Client: The target is a bacterial dehydrogenase E1 component domain-containing protein: MNLLDKKSLIDFERKVADTFNDAKIKAPIHLHGNNETQLINIFKDINHQDWVFSSWRSHYHCLLKGVPEDKLFNDIKNGKSITLIYPEYKVYTSAIVGGIIPIALGTALGLKKRKIKDSIVYLFMGGMTSETGFANEAVKYAIGHDLPIEFIIEINHKSVCTDTLPTWGLNDYSLKGSPKVRFYEYDLPWPHAGAGKRVQF

The starting nanobody, numbered sequentially along its chain, is: ELQLVESGGGLVQAGGSLTVSCAASGRIFRGRDLGWSRQAPGKERELVAVITYDDSIEYADTVKGRFTISRDNAKNTLYLQMNSLKPEDTAMYYCAALPYHFIEAAYWGQGTQVTVSG

Backbone model:
């Protein structure tokens, strides 16, 4: 049995970065980095029957949910890095900002209505997405109906082109302290895209 | 807090048999690959048997043919039947619940001591 660890996660993303830098991946990629320990700890409680919903930055979520490295790497090489979907592993992602949120919420509602008590939905999103109307409505609904869903907000300290808190005039993230919502922070080591220049990793 | 509890360890003569067991919570038990590891004094922990969430089984070469892993989903209990025991099987035996193929995300029990004497 081939067991994975923190180094396996780091080596995987390094391999993807090197392949992209060699111009052998012709589609966008978004890499994880410096969040290995936080995600490993979160995934200690995420089982095979649990559902993982994520955004365009999802390579570690797929690996930690059990997607084989070779399968994942081949899909990334074939341009699927921001649209990874693995139904047999219950991992679903979307490149559309907030696009996965209603799907994750509907899945959690279905689990509750079918009385499937051993299964939980885990929904991963970034800080900017967490301040959208979709995210706030989903959290409100999930709390009010006590749905089996956890929202995990991933705060990278390397801002996108627009900082989330100044955009909304906030001192802190709106959902901080909400039931069913967890935050973790990390320092993304990769450069940001969106400056009008090709990104090297 | 503790979600895996091993029991059934003890002292056994070489050539003898022993069964160790591990009680786990239902959510941890049914949703994970389950396994047995062992650690002899001064040695690294060694994974000796795994049963996957879908009932595929693997053994380390050092125990193949002598050890049998099994589980009872109704009782949330994992078993390791150890036959033809050798002094080199002497170790602390740990139950593990693994999220699919990730050792660092495993839950571990506190262990049960198995001692094999000549």
């Amino acid at each position: 049995m081939n067991l994975l660890d923190k180094k396996s996660l780091i080596d995987f993303e390094r391999k993807v970065a090197d392949t992209f830098n060699d111009a052998k991946i012709k589609a966008p990629i978004h890499l994880h980095g410096n969040n290995e320990t936080q995600l490993i700890n979160i995934f200690k409680d995420i089982n095979h029957q649990d559902w993982v919903f994520s955004s365009w930055r999802s390579h570690y979520h797929c690996l930690l949910k059990g997607v084989p490295e070779d399968k994942l790497f081949n899909d990334i090489k074939n341009g699927k890095s921001i649209t990874l979907i693995y139904p047999e592993y219950k991992v679903y992602t979307s490149a559309i900002v907030g696009g996965i949120i209603p799907i994750a919420l509907g899945t959690a509602l279905g689990l509750k209505k079918r009385k499937i008590k051993d299964s939980i939905v885990y929904l991963f999103m970034g800080g900017m997405t967490s301040e959208t109307g979709f995210a706030n409505e989903a959290v409100k609904y999930a709390i009010g109906h006590d749905l089996p869903i956890e929202f995990i907000i991933e705060i990278n300290h390397k801002s996108v082109c627009t900082d989330t808190l100044p955009t909304w005039g906030l001192n802190d993230y709106s959902l901080k302290g909400s039931p069913k919502v967890r935050f973790y922070e990390y320092d993304l080591p990769w450069p940001h895209a969106g400056a009008g220049k090709r990104v090297q990793f | 807090e503790l979600q895996l509890v091993e029991s059934g360890g003890g002292l056994v003569q070489a050539g003898g048999s022993l069964t160790v067991s591990c009680a786990a919570s239902g959510r941890i038990f049914r949703g994970r690959d389950l396994g047995w590891s062992r650690q002899a004094p001064g040695k690294e922990r060694e994974l000796v048997a795994v049963i996957t969430y879908d009932d595929s089984i693997e053994y380390a070469d050092t125990v193949k043919g002598r050890f049998t892993i099994s589980r009872d989903n109704a009782k949330n209990t994992l078993y390791l039947q150890m036959n033809s025991l050798k002094p080199e099987d002497t170790a602390m035996y740990y139950c593990a619940a693994l999220p699919y193929h990730f050792i660092e995300a495993a839950y571990w029990g506190q262990g049960t001591q198995v001692t094999v004497s000549g």

Consultant: Every structure and binding outcome here is a computed prediction, and none is measured.

Client: Does G31S+Y53F strengthen the binder's hold on the target?

Consultant: No, predicted binding gets weaker. In CDR1, G31 makes a backbone-to-backbone hydrogen bond with target H48, whereas serine rests against target N47 instead. Either ring at CDR2 position 53 meets target H48, so I suspect the serine more.

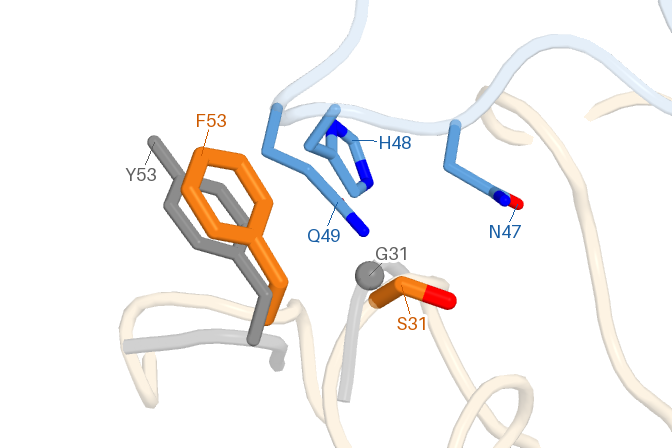
G31S+Y53F near target N47, H48 and Q49, with old side chains gray, new ones orange and target residues blue. Throughout, dashed lines are the polar contacts of just the one model drawn; only those that persist from model to model count as bonds in the text.

Client: Does I28L+A105G reduce the hold?

Consultant: No, the predicted hold is about the same. The binder gives up I28's faint touch on target N47 and A105's packing against target K44, so both seem dispensable. The starting design remains the incumbent, our best so far.

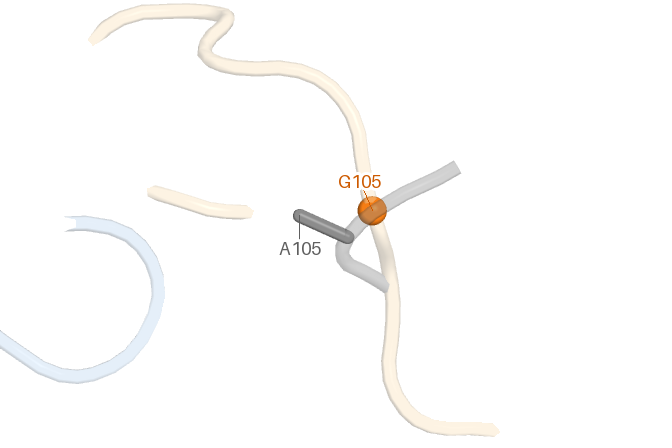
A105G, with the old binder laid onto the new pose.

Client: How does R27H+R32N change affinity?

Consultant: It is predicted to lower it sharply. In the incumbent's CDR1, R27 forms a salt bridge with target D50, and R32 hydrogen-bonds to target N47 and the K44 backbone. The variant cannot be placed reliably, and I cannot apportion the blame.

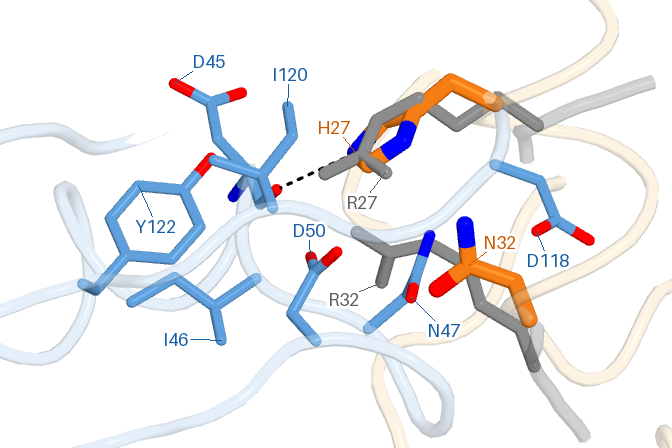
R27H+R32N with target residues including D45, N47, D50 and D118.

Client: Does R27Q+V50L strengthen binding?

Consultant: No, predicted binding stays roughly where it is. Glutamine loses R27's salt bridge and hydrogen bonds, and L50 in CDR2 only grazes target M1, where valine packs. Despite its many contacts, R27 appears replaceable, which casts more suspicion on R32N in the previous variant.

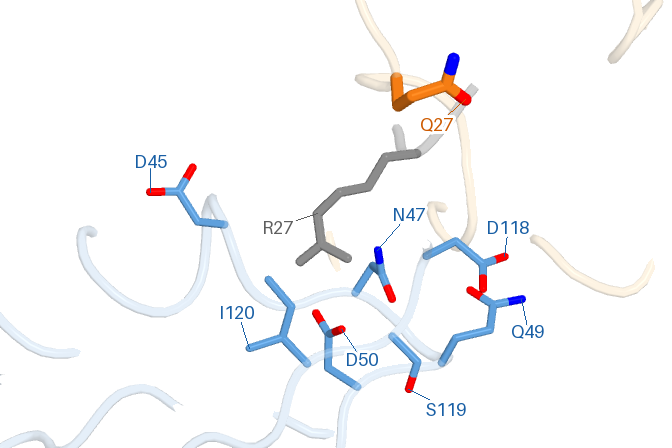
R27Q with target residues including D45, N47, D50 and D118.

Client: Does I28L+E58D loosen the hold?

Consultant: No, the predicted hold becomes firmer, and this variant is the new incumbent. L28 makes no lasting target contact, while the shorter acid at CDR2 position 58 still lies against target M1 and bonds to its backbone. The backbone of binder R30 gains a hydrogen bond to target N47, but that also happens with I28L+A105G, so the contacts leave the gain unexplained.

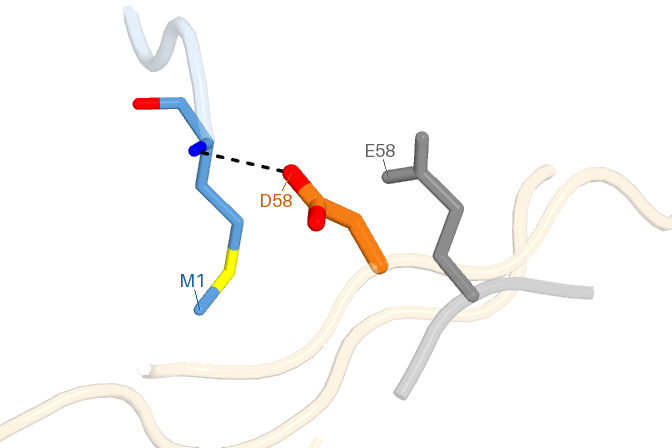
E58D beside target M1.

Client: How does H101R+E104D affect affinity?

Consultant: It is predicted to raise it, so both CDR3 changes join the incumbent. R101 keeps the backbone pairing with target L4 and adds a hydrogen bond to the target's N2 backbone. D104 keeps the bond to the target's K6 backbone, meets target I40, and avoids glutamate's close approach to the like charge of target D5. The added bond, reduced repulsion or both could be responsible.

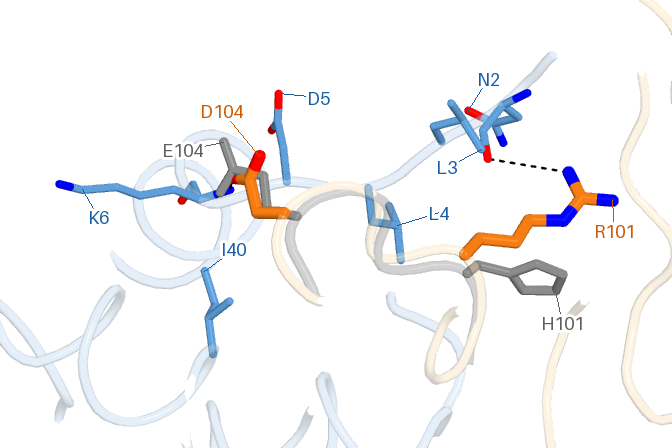
H101R+E104D with target N2, L3, L4, D5, K6 and I40.

Client: Does V50W+D104L strengthen the hold?

Consultant: No, predicted binding gets much weaker. W50 still lies against target M1, but leucine's side chain cannot hydrogen-bond to the target's K6 backbone. Binder I103 also loses its backbone pairing with target L4. Position 104 may need a polar group to secure the loop, though tryptophan's bulk could contribute.

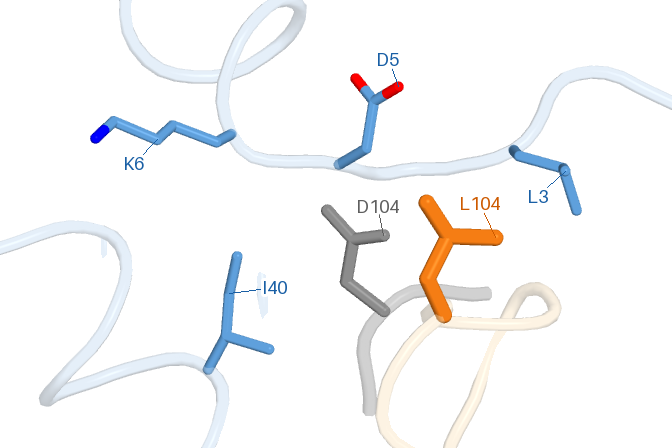
D104L with target L3, D5, K6 and I40.

Client: Does G31S+P99M weaken binding?

Consultant: Yes, the modelled hold is reduced. In CDR3, M99 packs against target I46, N47, H48 and K65, where proline only skims the surface. S31 keeps the bond to target H48 this time, but neighboring R30 loses its backbone bonds to target N47 and Q49. The extra packing apparently fails to make up for a disturbed CDR1.

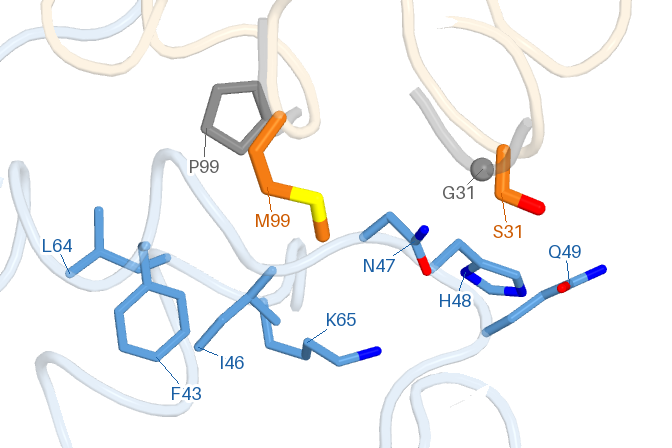
G31S+P99M with target residues including I46, N47, H48, Q49 and K65.

Client: What does Y53H+A105V do to affinity?

Consultant: It is expected to lower it. H53 retains contact with target H48, and V105 presses against target I40 and K44, which alanine hardly reaches. Meanwhile, binder F102 loses target L63, and binder I103 loses its backbone bond to target L4. The branched valine may nudge CDR3 out of position.

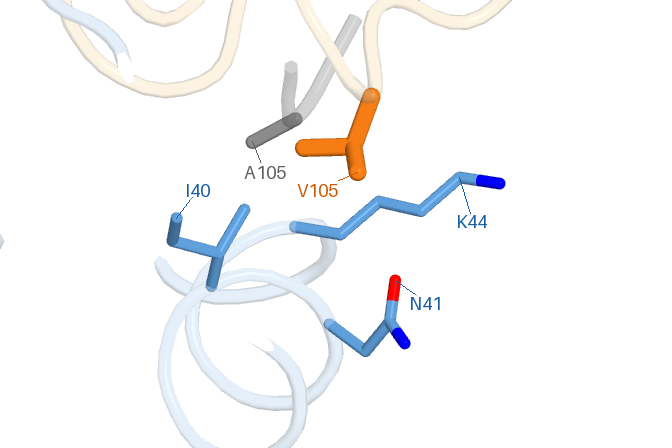
A105V with target I40, N41 and K44.

Client: Does G31T+Y100H strengthen binding?

Consultant: No, computed binding is far weaker. T31 trades the backbone bond with target H48 for contact with target N47, and binder R27 loses hydrogen bonds. In CDR3, H100 gives up tyrosine's contact with target L4 while gaining target H48, L64 and K65. Either change could be costly.

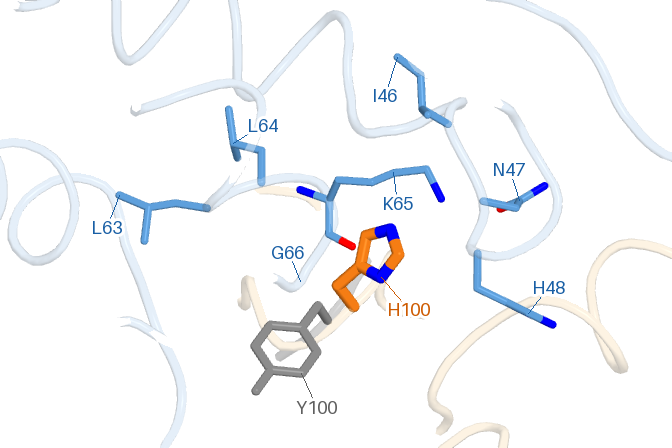
Y100H with target residues including H48, L64, K65 and G66.

Client: Does R27S+G31Q reduce the hold?

Consultant: Yes, the predicted hold is greatly reduced. S27 loses the salt bridge to target D50. Q31 reaches target N47, Q49 and D118, but binder R30 loses its backbone bonds. Since an earlier variant tolerates losing R27, crowding at position 31 is the likelier cause.

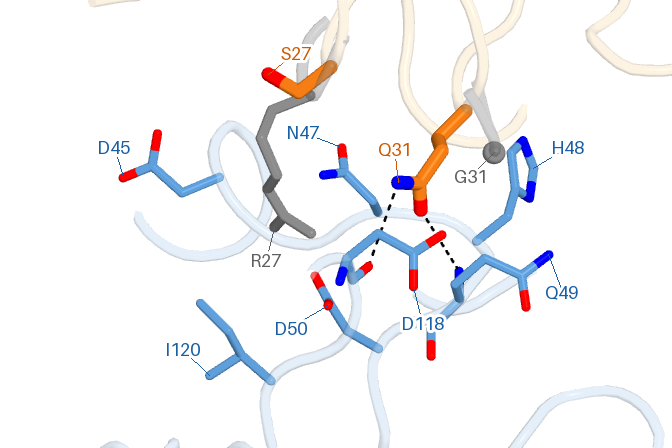
R27S+G31Q with target residues including N47, H48, Q49, D50 and D118.

Client: How does R30K+I103L change affinity?

Consultant: It is predicted to lower it. K30 preserves the salt bridge with target D118 and the backbone bonds, while L103 still meets target L3 and pairs with target L4. The contacts do not explain the decline.

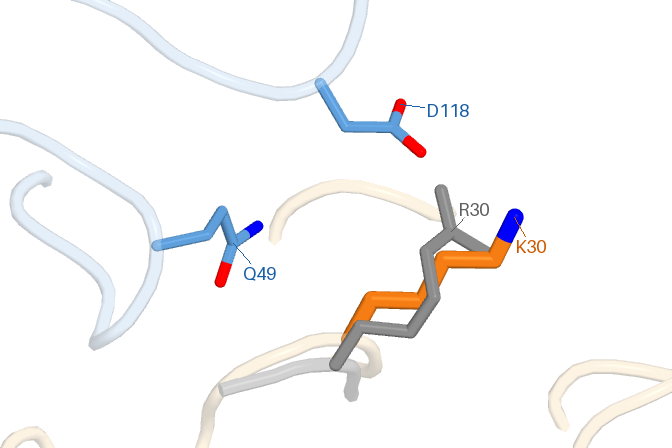
R30K with target Q49 and D118.

Client: Does R32E+P99F tighten the hold?

Consultant: No, predicted binding gets much weaker, and no dependable bound arrangement emerges. Glutamate reverses the charge of an arginine that bonds to target K44 and N47. Phenylalanine replaces a loop-stiffening proline near target F43, I46 and L64 with a bulky ring. Either could upset the fit.

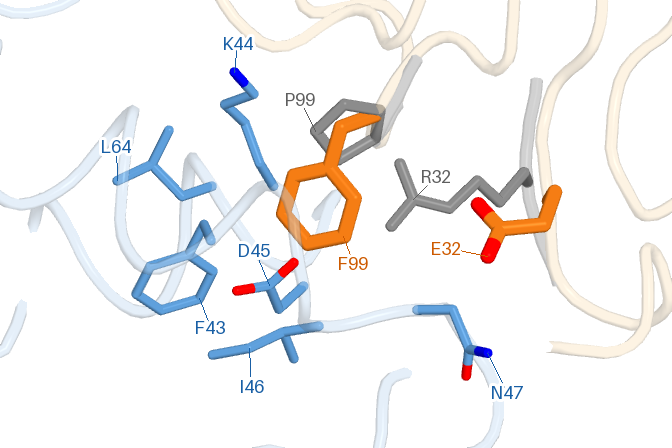
R32E+P99F with target F43, K44, D45, I46, N47 and L64.

Client: Does G31T+A106N weaken the hold?

Consultant: Yes, the modelled hold is far weaker, and the binder shifts on the target. In CDR3, N106 gains a hydrogen bond to target D45, whereas alanine only brushes target K44. T31 again loses the backbone bond to target H48, which suggests that a side chain fits poorly here.

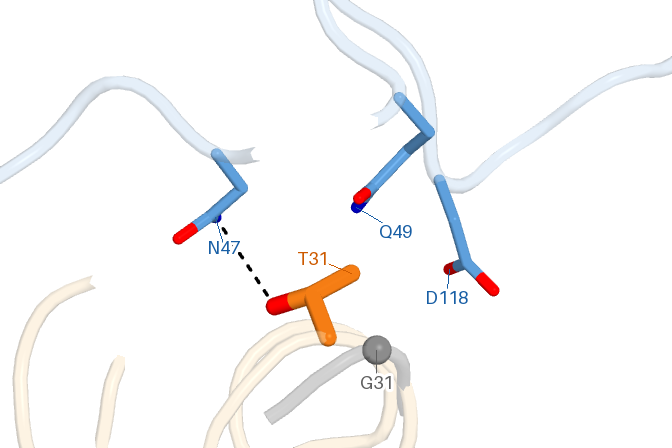
G31T with target N47, Q49 and D118, the old binder laid onto the new pose.

Client: How does F102D+D104M affect affinity?

Consultant: It is predicted to lower it greatly. F102 nestles among target L4, L9, L63 and L64, a hydrophobic patch ill suited to charged aspartate, and that packing disappears. M104 keeps no stable contact, losing the bond to target K6. Binder R101 and I103 also lose their backbone pairing with target L4.

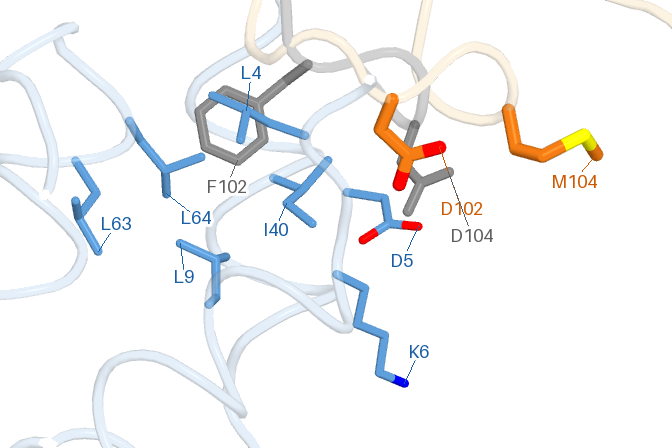
F102D+D104M with target residues including L4, K6, L9, L63 and L64.

Client: Does R30S+F102I strengthen binding?

Consultant: No, predicted binding gets weaker. S30 cannot form the salt bridge with target D118. I102 keeps target L4 and L64 but misses D5, L9 and L63. A smaller hydrophobic side chain seems to fill the patch less well, though the lost charge may also matter.

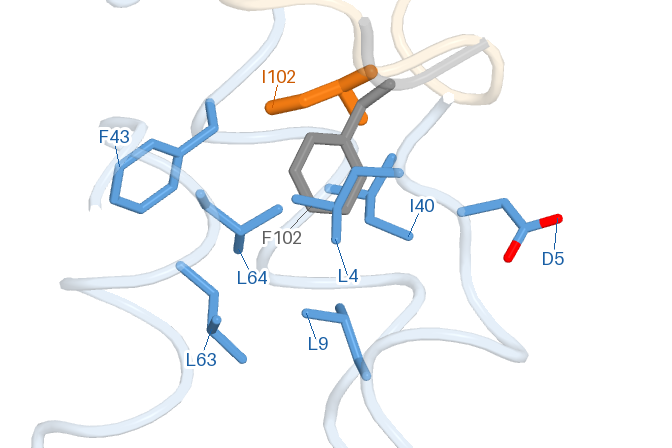
F102I with target residues including L4, D5, L9, L63 and L64.

Client: Does D58E+A105V reduce the hold?

Consultant: Yes, the predicted hold is reduced. The restored E58 only grazes target M1 and N2, while V105 again meets target I40 and K44. As with Y53H+A105V, binder F102 loses target L63 and binder I103 loses its bond to target L4. That repetition points toward valine without isolating it.

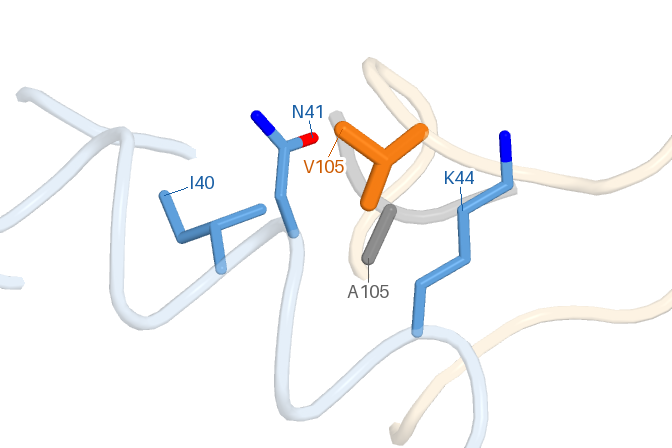
A105V beside target I40, N41 and K44.

Client: What does G31Q+A106Q do to affinity?

Consultant: It is expected to lower it sharply. Long side chains replace the glycine paired with target H48 and the alanine near target K44. The variant has no trustworthy placement from which to read contacts, but the outcome agrees with the other G31 replacements.

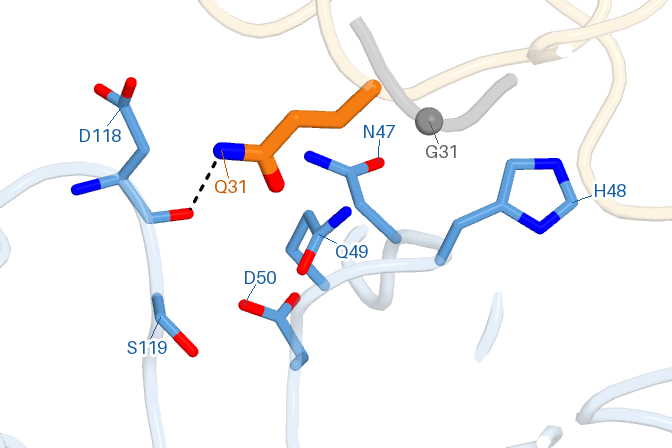
G31Q with target residues including N47, H48, Q49 and D118.

Client: Which design is best overall?

Consultant: The incumbent carrying I28L+E58D+H101R+E104D is predicted to bind far better than the start, with moderate confidence in its interface. Its sequence is: ELQLVESGGGLVQAGGSLTVSCAASGRLFRGRDLGWSRQAPGKERELVAVITYDDSIDYADTVKGRFTISRDNAKNTLYLQMNSLKPEDTAMYYCAALPYRFIDAAYWGQGTQVTVSG

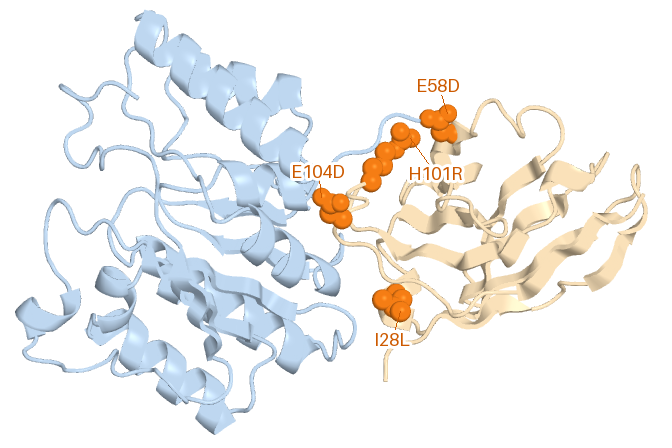
The final complex, target pale blue and binder pale orange, with side chains that differ from the start as orange spheres.

Client: What does this target want from a binder?

Consultant: The changes come in pairs, so individual preferences are inferences. In CDR3, the predictions favor a large hydrophobic ring, F102, in the target's leucine patch, flanked by R101 and I103 pairing with the target's L4 backbone. They also favor a short hydrogen-bond acceptor, D104, at the target's K6 backbone, and a small residue at 105.

In CDR1, they favor glycine at 31 against target H48, with R30 by target D118 and R32 by target K44 and N47, while positions 27 and 28 look more tolerant. In CDR2, the best design sets V50 and D58 against target M1.

The predictions argue against every side chain tried at 31, bulk at 99, branching at 105, charge at 102 and nonpolar residues at 104. Added contacts tend not to pay when they cost the backbone hydrogen bonds that seat these loops.